# Fitting a minibinder to the Mycobacteriales mini-circle protein

This site on the mini-circle protein from Mycobacteriales posed an awkward chemical problem. Aspartates and arginines sat among histidines, tryptophans and small nonpolar side chains, so a binder had to cover greasy surface while accommodating both signs of charge.

Target sequence: MIDKELAAVLDANRTALIDSVARLTDVQSRSRLVPSLTTPIALVKHCAAAERVWFQRTVAGLAEAECDGYAAGDDRGWLVDPEQTLADVIAEYEAAADRSRHIAQGPDPADRFVHYRRGEVTFHWIGLHMIEELARHAGHADILVEQILAAPQ

Starting binder, the initial baseline: MSAEERALVAQIRADAASLLERVDNGEGDFDQIGLTLTGLQLQVFQGVDDPDSVAELSAAIERTRNRLI

Predicted starting complex, target first:
Amino acid sequence: MIDKELAAVLDANRTALIDSVARLTDVQSRSRLVPSLTTPIALVKHCAAAERVWFQRTVAGLAEAECDGYAAGDDRGWLVDPEQTLADVIAEYEAAADRSRHIAQGPDPADRFVHYRRGEVTFHWIGLHMIEELARHAGHADILVEQILAAPQ
Amino acid sequence: MSAEERALVAQIRADAASLLERVDNGEGDFDQIGLTLTGLQLQVFQGVDDPDSVAELSAAIERTRNRLI
């Protein structure tokens, strides 16, 4: 089981990401404010992929095709199906995060797992890395949302 | 754009592309690749004046950093 303090900080950053983007309309969530593919809706999709890669593929040992959604780290994670709403993508993220919480109950911190590109890491390190991943992207979401909401309508 | 700046832009572009390929193939230490990407971004800010090139190179660096999932 992941340390209670690390789990709480991870959940705080999961909440921060979603709370940041949830106030946007679908159109706003797709705003292109930077040269990269980063948009508020794409940040949520990307973080869902991180949840699946780390908990479903790495900890639970599921193959990429067995995961309950996109579970890799390439550009496809930043391309959101035009027919999906922000609410759809948030719901997918929340389902992935819930599944991550269930998977996280099993391992001990010293248990080792193999990520498909990084190699072997401890479960403790996975907890730290997921905090880093969510906090960085929640910060990106905060700034994009601030810019979007400041723009005249 | 000077020949010197054009050569620097081309070198940073190539380095970012090489790092992206390494990340996709799981080659090398991802923490070290992250530090190298920070170094590339510093080279852009220090040596590239053309705004279109700054945007292009910064986006390529960020694309690679986002692959460090």

All structures and effects on binding described here came from computation rather than experiment.

## 1. F30R

Binder Phe30, in helix 2, lay against target Arg117 and Arg118. Replacing it with arginine was predicted to be strongly deleterious. No reliable complex emerged, probably because a ring suited to lying against arginines had become a repelling charge.

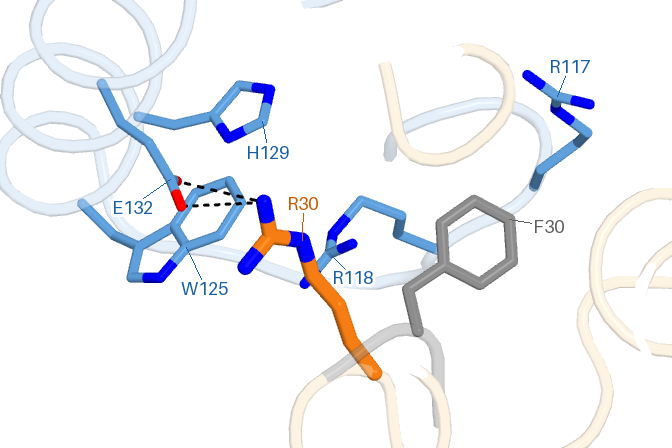
F30R near target Arg117 and Arg118, with the old side chain gray, the new one orange and target residues blue. These views use one predicted model apiece and draw its polar contacts as dashes; only those that persist from model to model count as bonds in the text.

## 2. R67E

In helix 3, binder Arg67 touched target Asp74, formed a salt bridge with Asp75 and made a backbone hydrogen bond to Arg117. The glutamate mutant was predicted to bind worse. It kept the backbone bond and touched target Gly73 and Asp74, but likely suffered repulsion from Asp75.

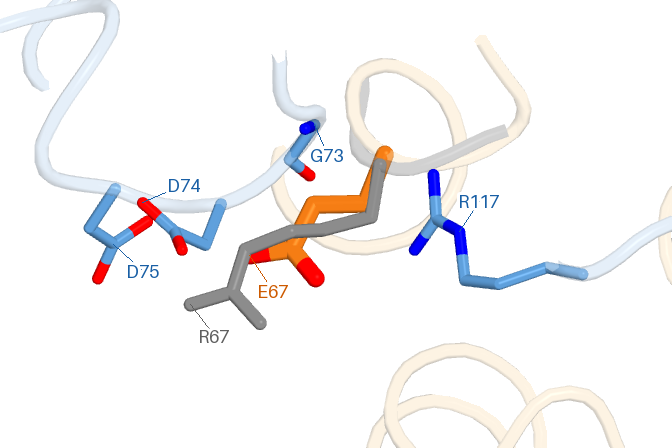
R67E beside target Asp74, Asp75 and Arg117.

## 3. N66D

Binder Asn66, in helix 3, rested on target Trp78 and hydrogen-bonded to Arg136. Aspartate here was predicted to be deleterious. Salt bridges appeared from Asp66 to target Arg136 and from binder Asp31 to target Arg118, but binder Ile69 lost its backbone bond to Arg118. Partly burying a charge may have cost more than the pairing repaid.

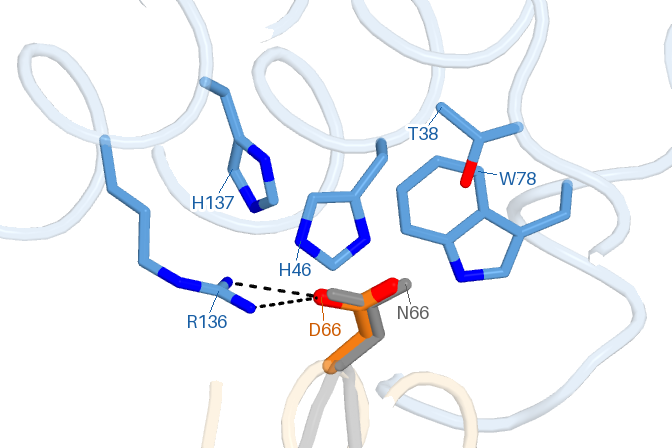
N66D among target Thr38, Trp78 and Arg136.

## 4. F30M/E62M/L68T

Binder Phe30 covered the target's arginine pair, Glu62 in helix 3 paired with target Arg136, and Leu68 in the tail made a backbone hydrogen bond to target Arg118. Predicted binding was far worse. Without a dependable pose, no single substitution could be blamed.

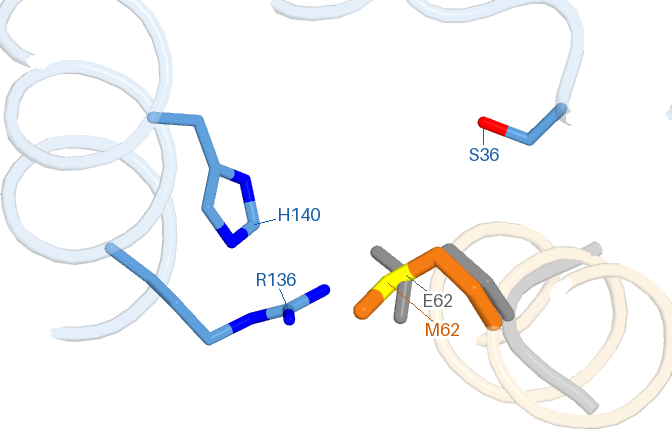
E62M near target Ser36, Arg136 and His140.

## 5. R65D

Binder Arg65, in helix 3, leaned on target Arg136 despite their like charges. Reversing its charge was predicted to be highly deleterious, and the placement became uncertain. Perhaps the long side chain's packing mattered, or aspartate was repelled by nearby target Glu133.

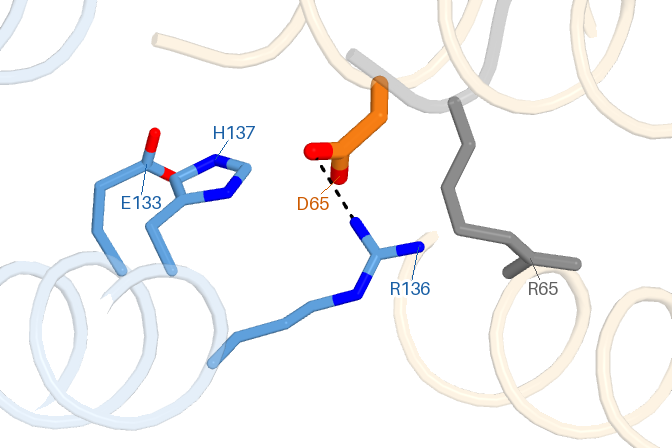
R65D with target Glu133, Arg136 and His137.

## 6. F30Q/A55L/I69Y

Binder Phe30 met the target's arginine pair, and Ala55 in helix 3 touched target Pro35. The terminal Ile69 nestled against target His46, Ala49, Ala50 and Gly73, with a backbone bond to Arg118. This mutant was predicted to bind much worse and found no convincing pose. Losing the ring at 30 or crowding either other position could have been responsible.

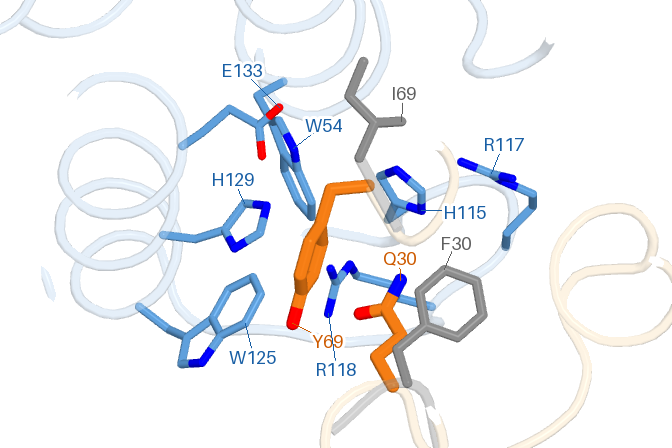
I69Y and F30Q, overlaid on the earlier design's pose, near target Trp54, Arg117 and Arg118.

## 7. A59V/E62M/I69V

Binder Ala59, in helix 3, sat against target Pro35 and Ser36, while Glu62 paired with target Arg136 and Ile69 covered the patch around target Ala50. Together the substitutions were predicted to be severely deleterious. No trustworthy geometry remained to distinguish lost charge from altered packing.

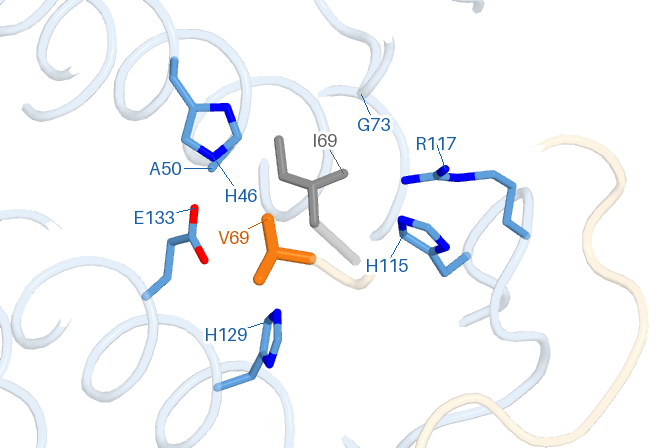
I69V near target His46, Ala50 and Gly73.

## 8. A59F/R67K/L68F

Binder Ala59 touched target Pro35 and Ser36, Arg67 paired with target Asp75, and Leu68 had its backbone bond to target Arg118. Binding was predicted to be far worse, with no well-defined complex. The added rings may have been too bulky, though neither was tested alone.

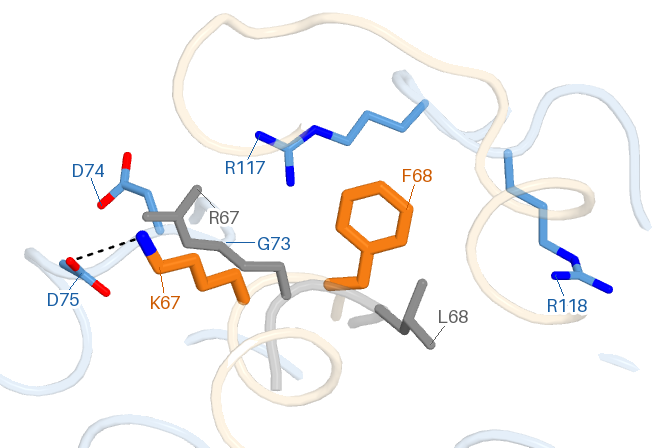
R67K and L68F beside target Asp75, Arg117 and Arg118.

## 9. L68Y

Binder Leu68 engaged target Arg118 through a backbone hydrogen bond. The tyrosine mutant was predicted to bind worse. Its ring only grazed target His129 and Glu133, and the tail's backbone bonds to Arg118 disappeared. Binder Phe30 also left target Arg117, binder Arg67 moved against that like charge, and binder Arg65 stopped packing against target Arg136. The ring had apparently displaced the tail.

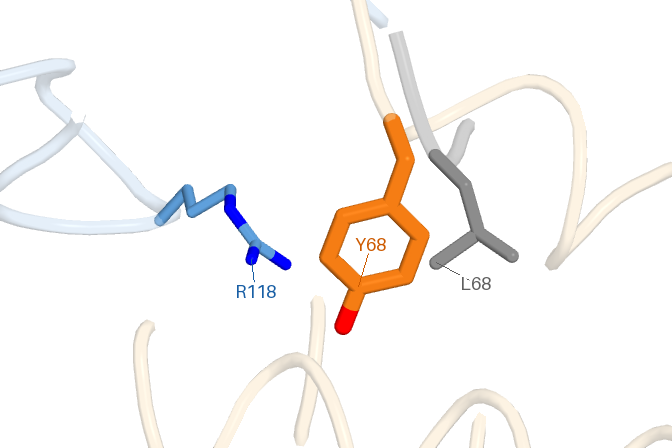
L68Y next to target Arg118.

## 10. V23Y/R67K/I69M

Binder Val23, in helix 1, just brushed target Arg117, while Arg67 faced the target's aspartates and Ile69 its Ala50 patch. This combination was predicted to be strongly deleterious. The binder could not be placed reliably, leaving the cause unresolved.

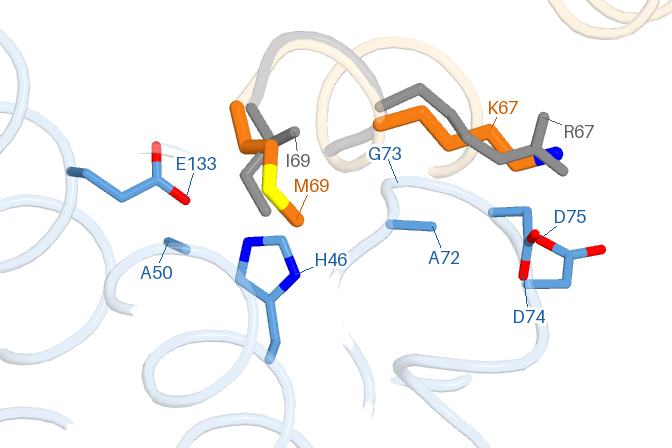
I69M and R67K near target His46, Ala50 and Asp75.

## 11. R67A

Alanine removed most of binder Arg67's side chain, which had contacted target Asp74 and Asp75. The substitution was predicted to be roughly neutral and was not kept. Only the backbone bond to target Arg117 remained, suggesting that the salt bridge had contributed little overall. Glutamate's earlier penalty thus probably came from adding negative charge.

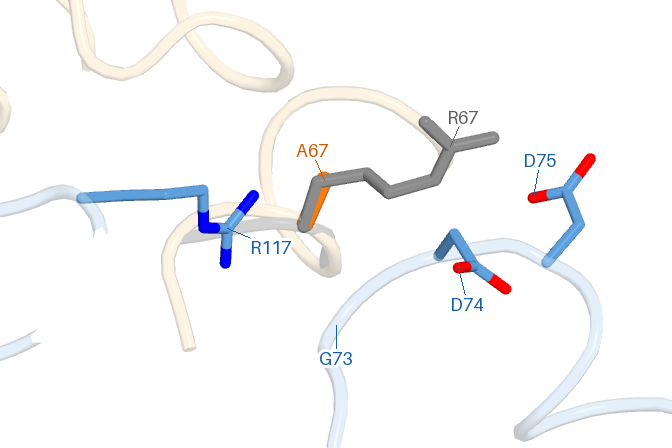
R67A beside target Asp74, Asp75 and Arg117.

## 12. R63N

Binder Arg63, in helix 3, lay against target Asp75 in a salt bridge. Asparagine was predicted to be beneficial, and this mutant replaced the starting design as the baseline. Asn63 contacted target Ser36 and Leu37 and hydrogen-bonded to the Leu37 backbone. A short polar group may have anchored the helix better than a flexible ion pair.

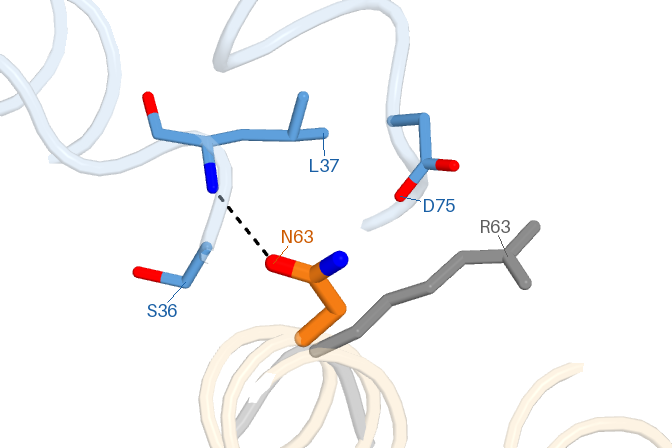
R63N with target Ser36, Leu37 and Asp75.

## 13. F30Y/E62N/N66D

In the new baseline, binder Phe30 covered the target's arginine pair, Glu62 met target Ser36 and Arg136, and Asn66 met target Trp78 and Arg136. The mutant was predicted to bind far worse and lacked a credible pose. N66D, unfavorable earlier on its own, plausibly contributed.

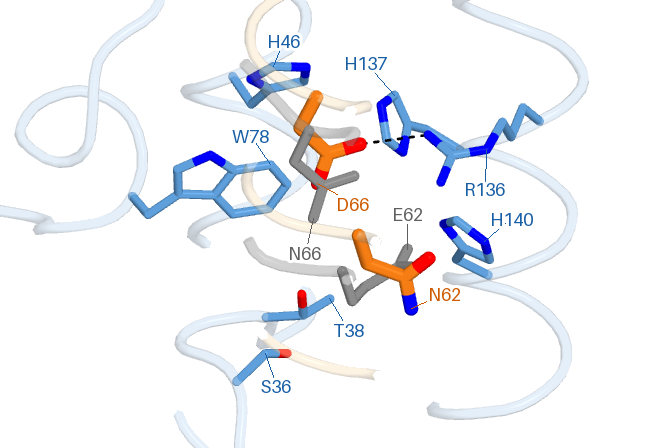
N66D and E62N near target Ser36, Trp78 and Arg136.

## 14. N63F

Binder Asn63 touched target Ser36 and Leu37, bonding to the latter's backbone. Phenylalanine was predicted to be highly deleterious. The ring rested on target Asp75 instead, so the likely cost was trading a hydrogen bond for a poor match with a carboxylate.

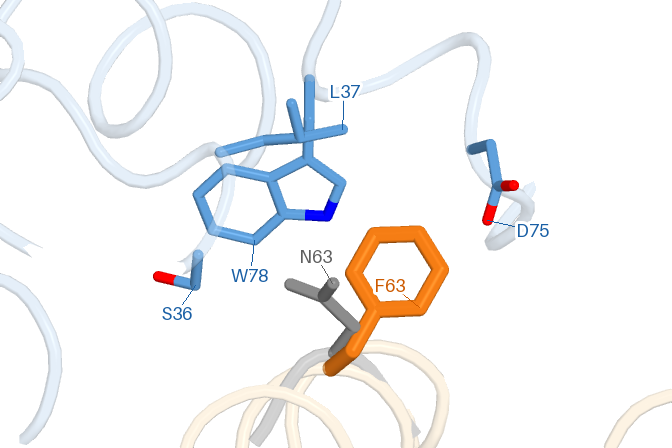
N63F among target Ser36, Leu37, Asp75 and Trp78.

## 15. L20R

Binder Leu20, in helix 1, had no consistent contact with the target. Arginine was predicted to be beneficial and joined R63N in the baseline. It formed a salt bridge with target Asp75, presumably helping by reaching an acid that had lost binder Arg63 as a partner.

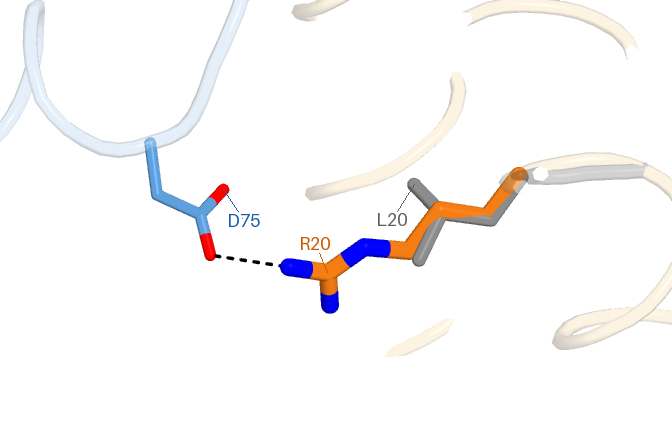
L20R and target Asp75.

## 16. G26W/F30Q/N66H

Binder Gly26, in a loop, skimmed target Arg117, while Phe30 covered the target's arginine pair and Asn66 met target Trp78 and Arg136. The mutant was predicted to bind much worse.

Trp26 reached target Tyr116 and Arg117, His66 touched target Leu37 and Trp78 and bonded to Thr38, and binder Asp31 paired with target Arg118. However, Gln30 touched only Arg118, binder Val23 lost a backbone bond to Arg117, and target Arg136 lost bonds or packing from binder positions 62, 65 and 66. These losses seemingly outweighed the gains.

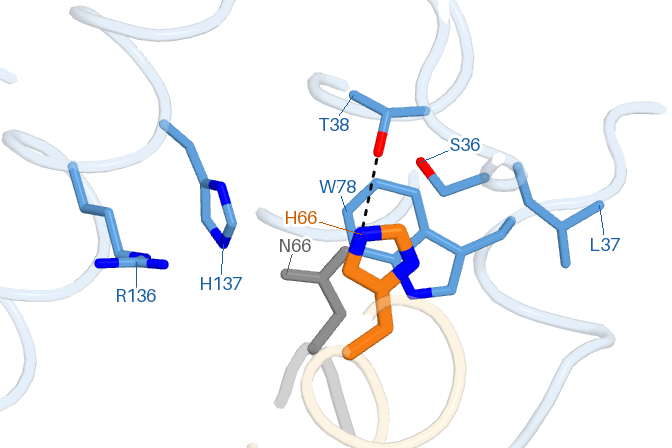
N66H near target Leu37, Thr38, Trp78 and Arg136.

## 17. V54K/S58T/R67N

In helix 3, binder Val54 and Ser58 made no lasting target contact, while Arg67 engaged target Asp74, Asp75 and Arg117. The mutant was predicted to bind better and became the baseline.

Lys54 still had no steady partner, but Thr58 met target Pro35. Asn67 kept the backbone bond, touched target Gly73 and Asp74, and hydrogen-bonded to Asp75 and Trp78. Binder Asn66 gained a backbone bond to target His46, and Ile69 exchanged target Ala49 for Trp54, although binder Glu62 lost target Ser36 and Arg136. The helix end may have seated better, but no substitution could be credited individually.

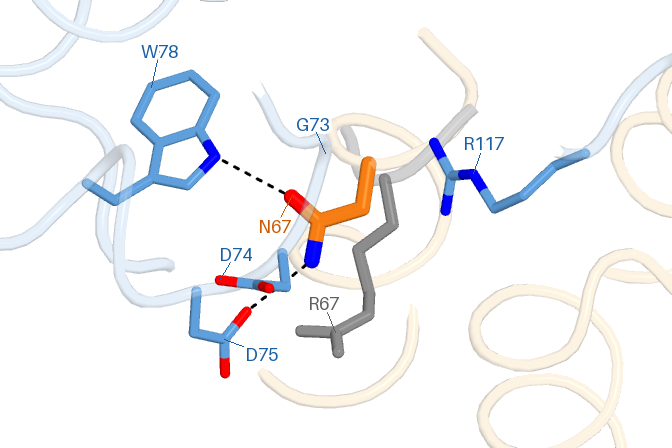
R67N among target Gly73, Asp74, Asp75 and Trp78.

## What this target wants from a binder

The best design carried L20R/V54K/S58T/R63N/R67N. It was predicted to bind far better than the start, with a confidently modelled interface.

Final sequence: MSAEERALVAQIRADAASLRERVDNGEGDFDQIGLTLTGLQLQVFQGVDDPDSKAELTAAIENTRNNLI

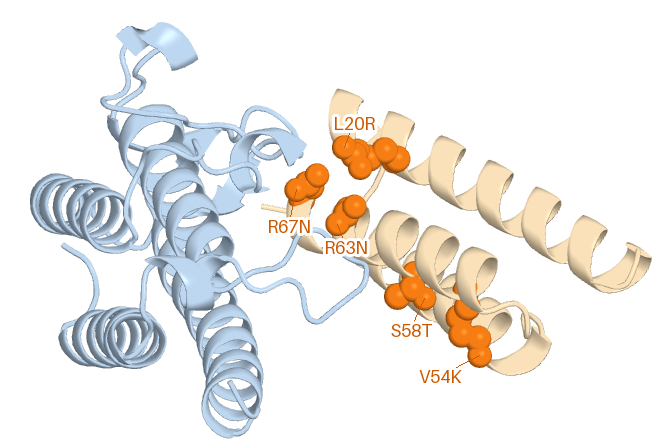
The final complex, with the target pale blue, the binder pale orange and side chains changed from the start as orange spheres.

The predictions favored phenylalanine at binder position 30 against target Arg117 and Arg118, and isoleucine at 69 against target His46, Ala50, Val53 and Trp54. Small side chains at 55, 58 and 59 covered target Pro35. Those positions and 69 were changed only in combinations, so their preferences were less certain.

Among polar contacts, the models favored neutral amides at binder positions 63, 66 and 67, hydrogen-bonding to the target's loops and Arg136. They also favored arginine at 20 to reach target Asp75, retention of binder Arg65, and leucine at 68 in a tail with backbone bonds to target Arg118.

They disfavored acids at binder positions 65 to 67, arginine at 30, and aromatic rings at 63 or 68. A salt bridge alone was a poor guide, since predicted binding could worsen when one formed and improve when one was given up.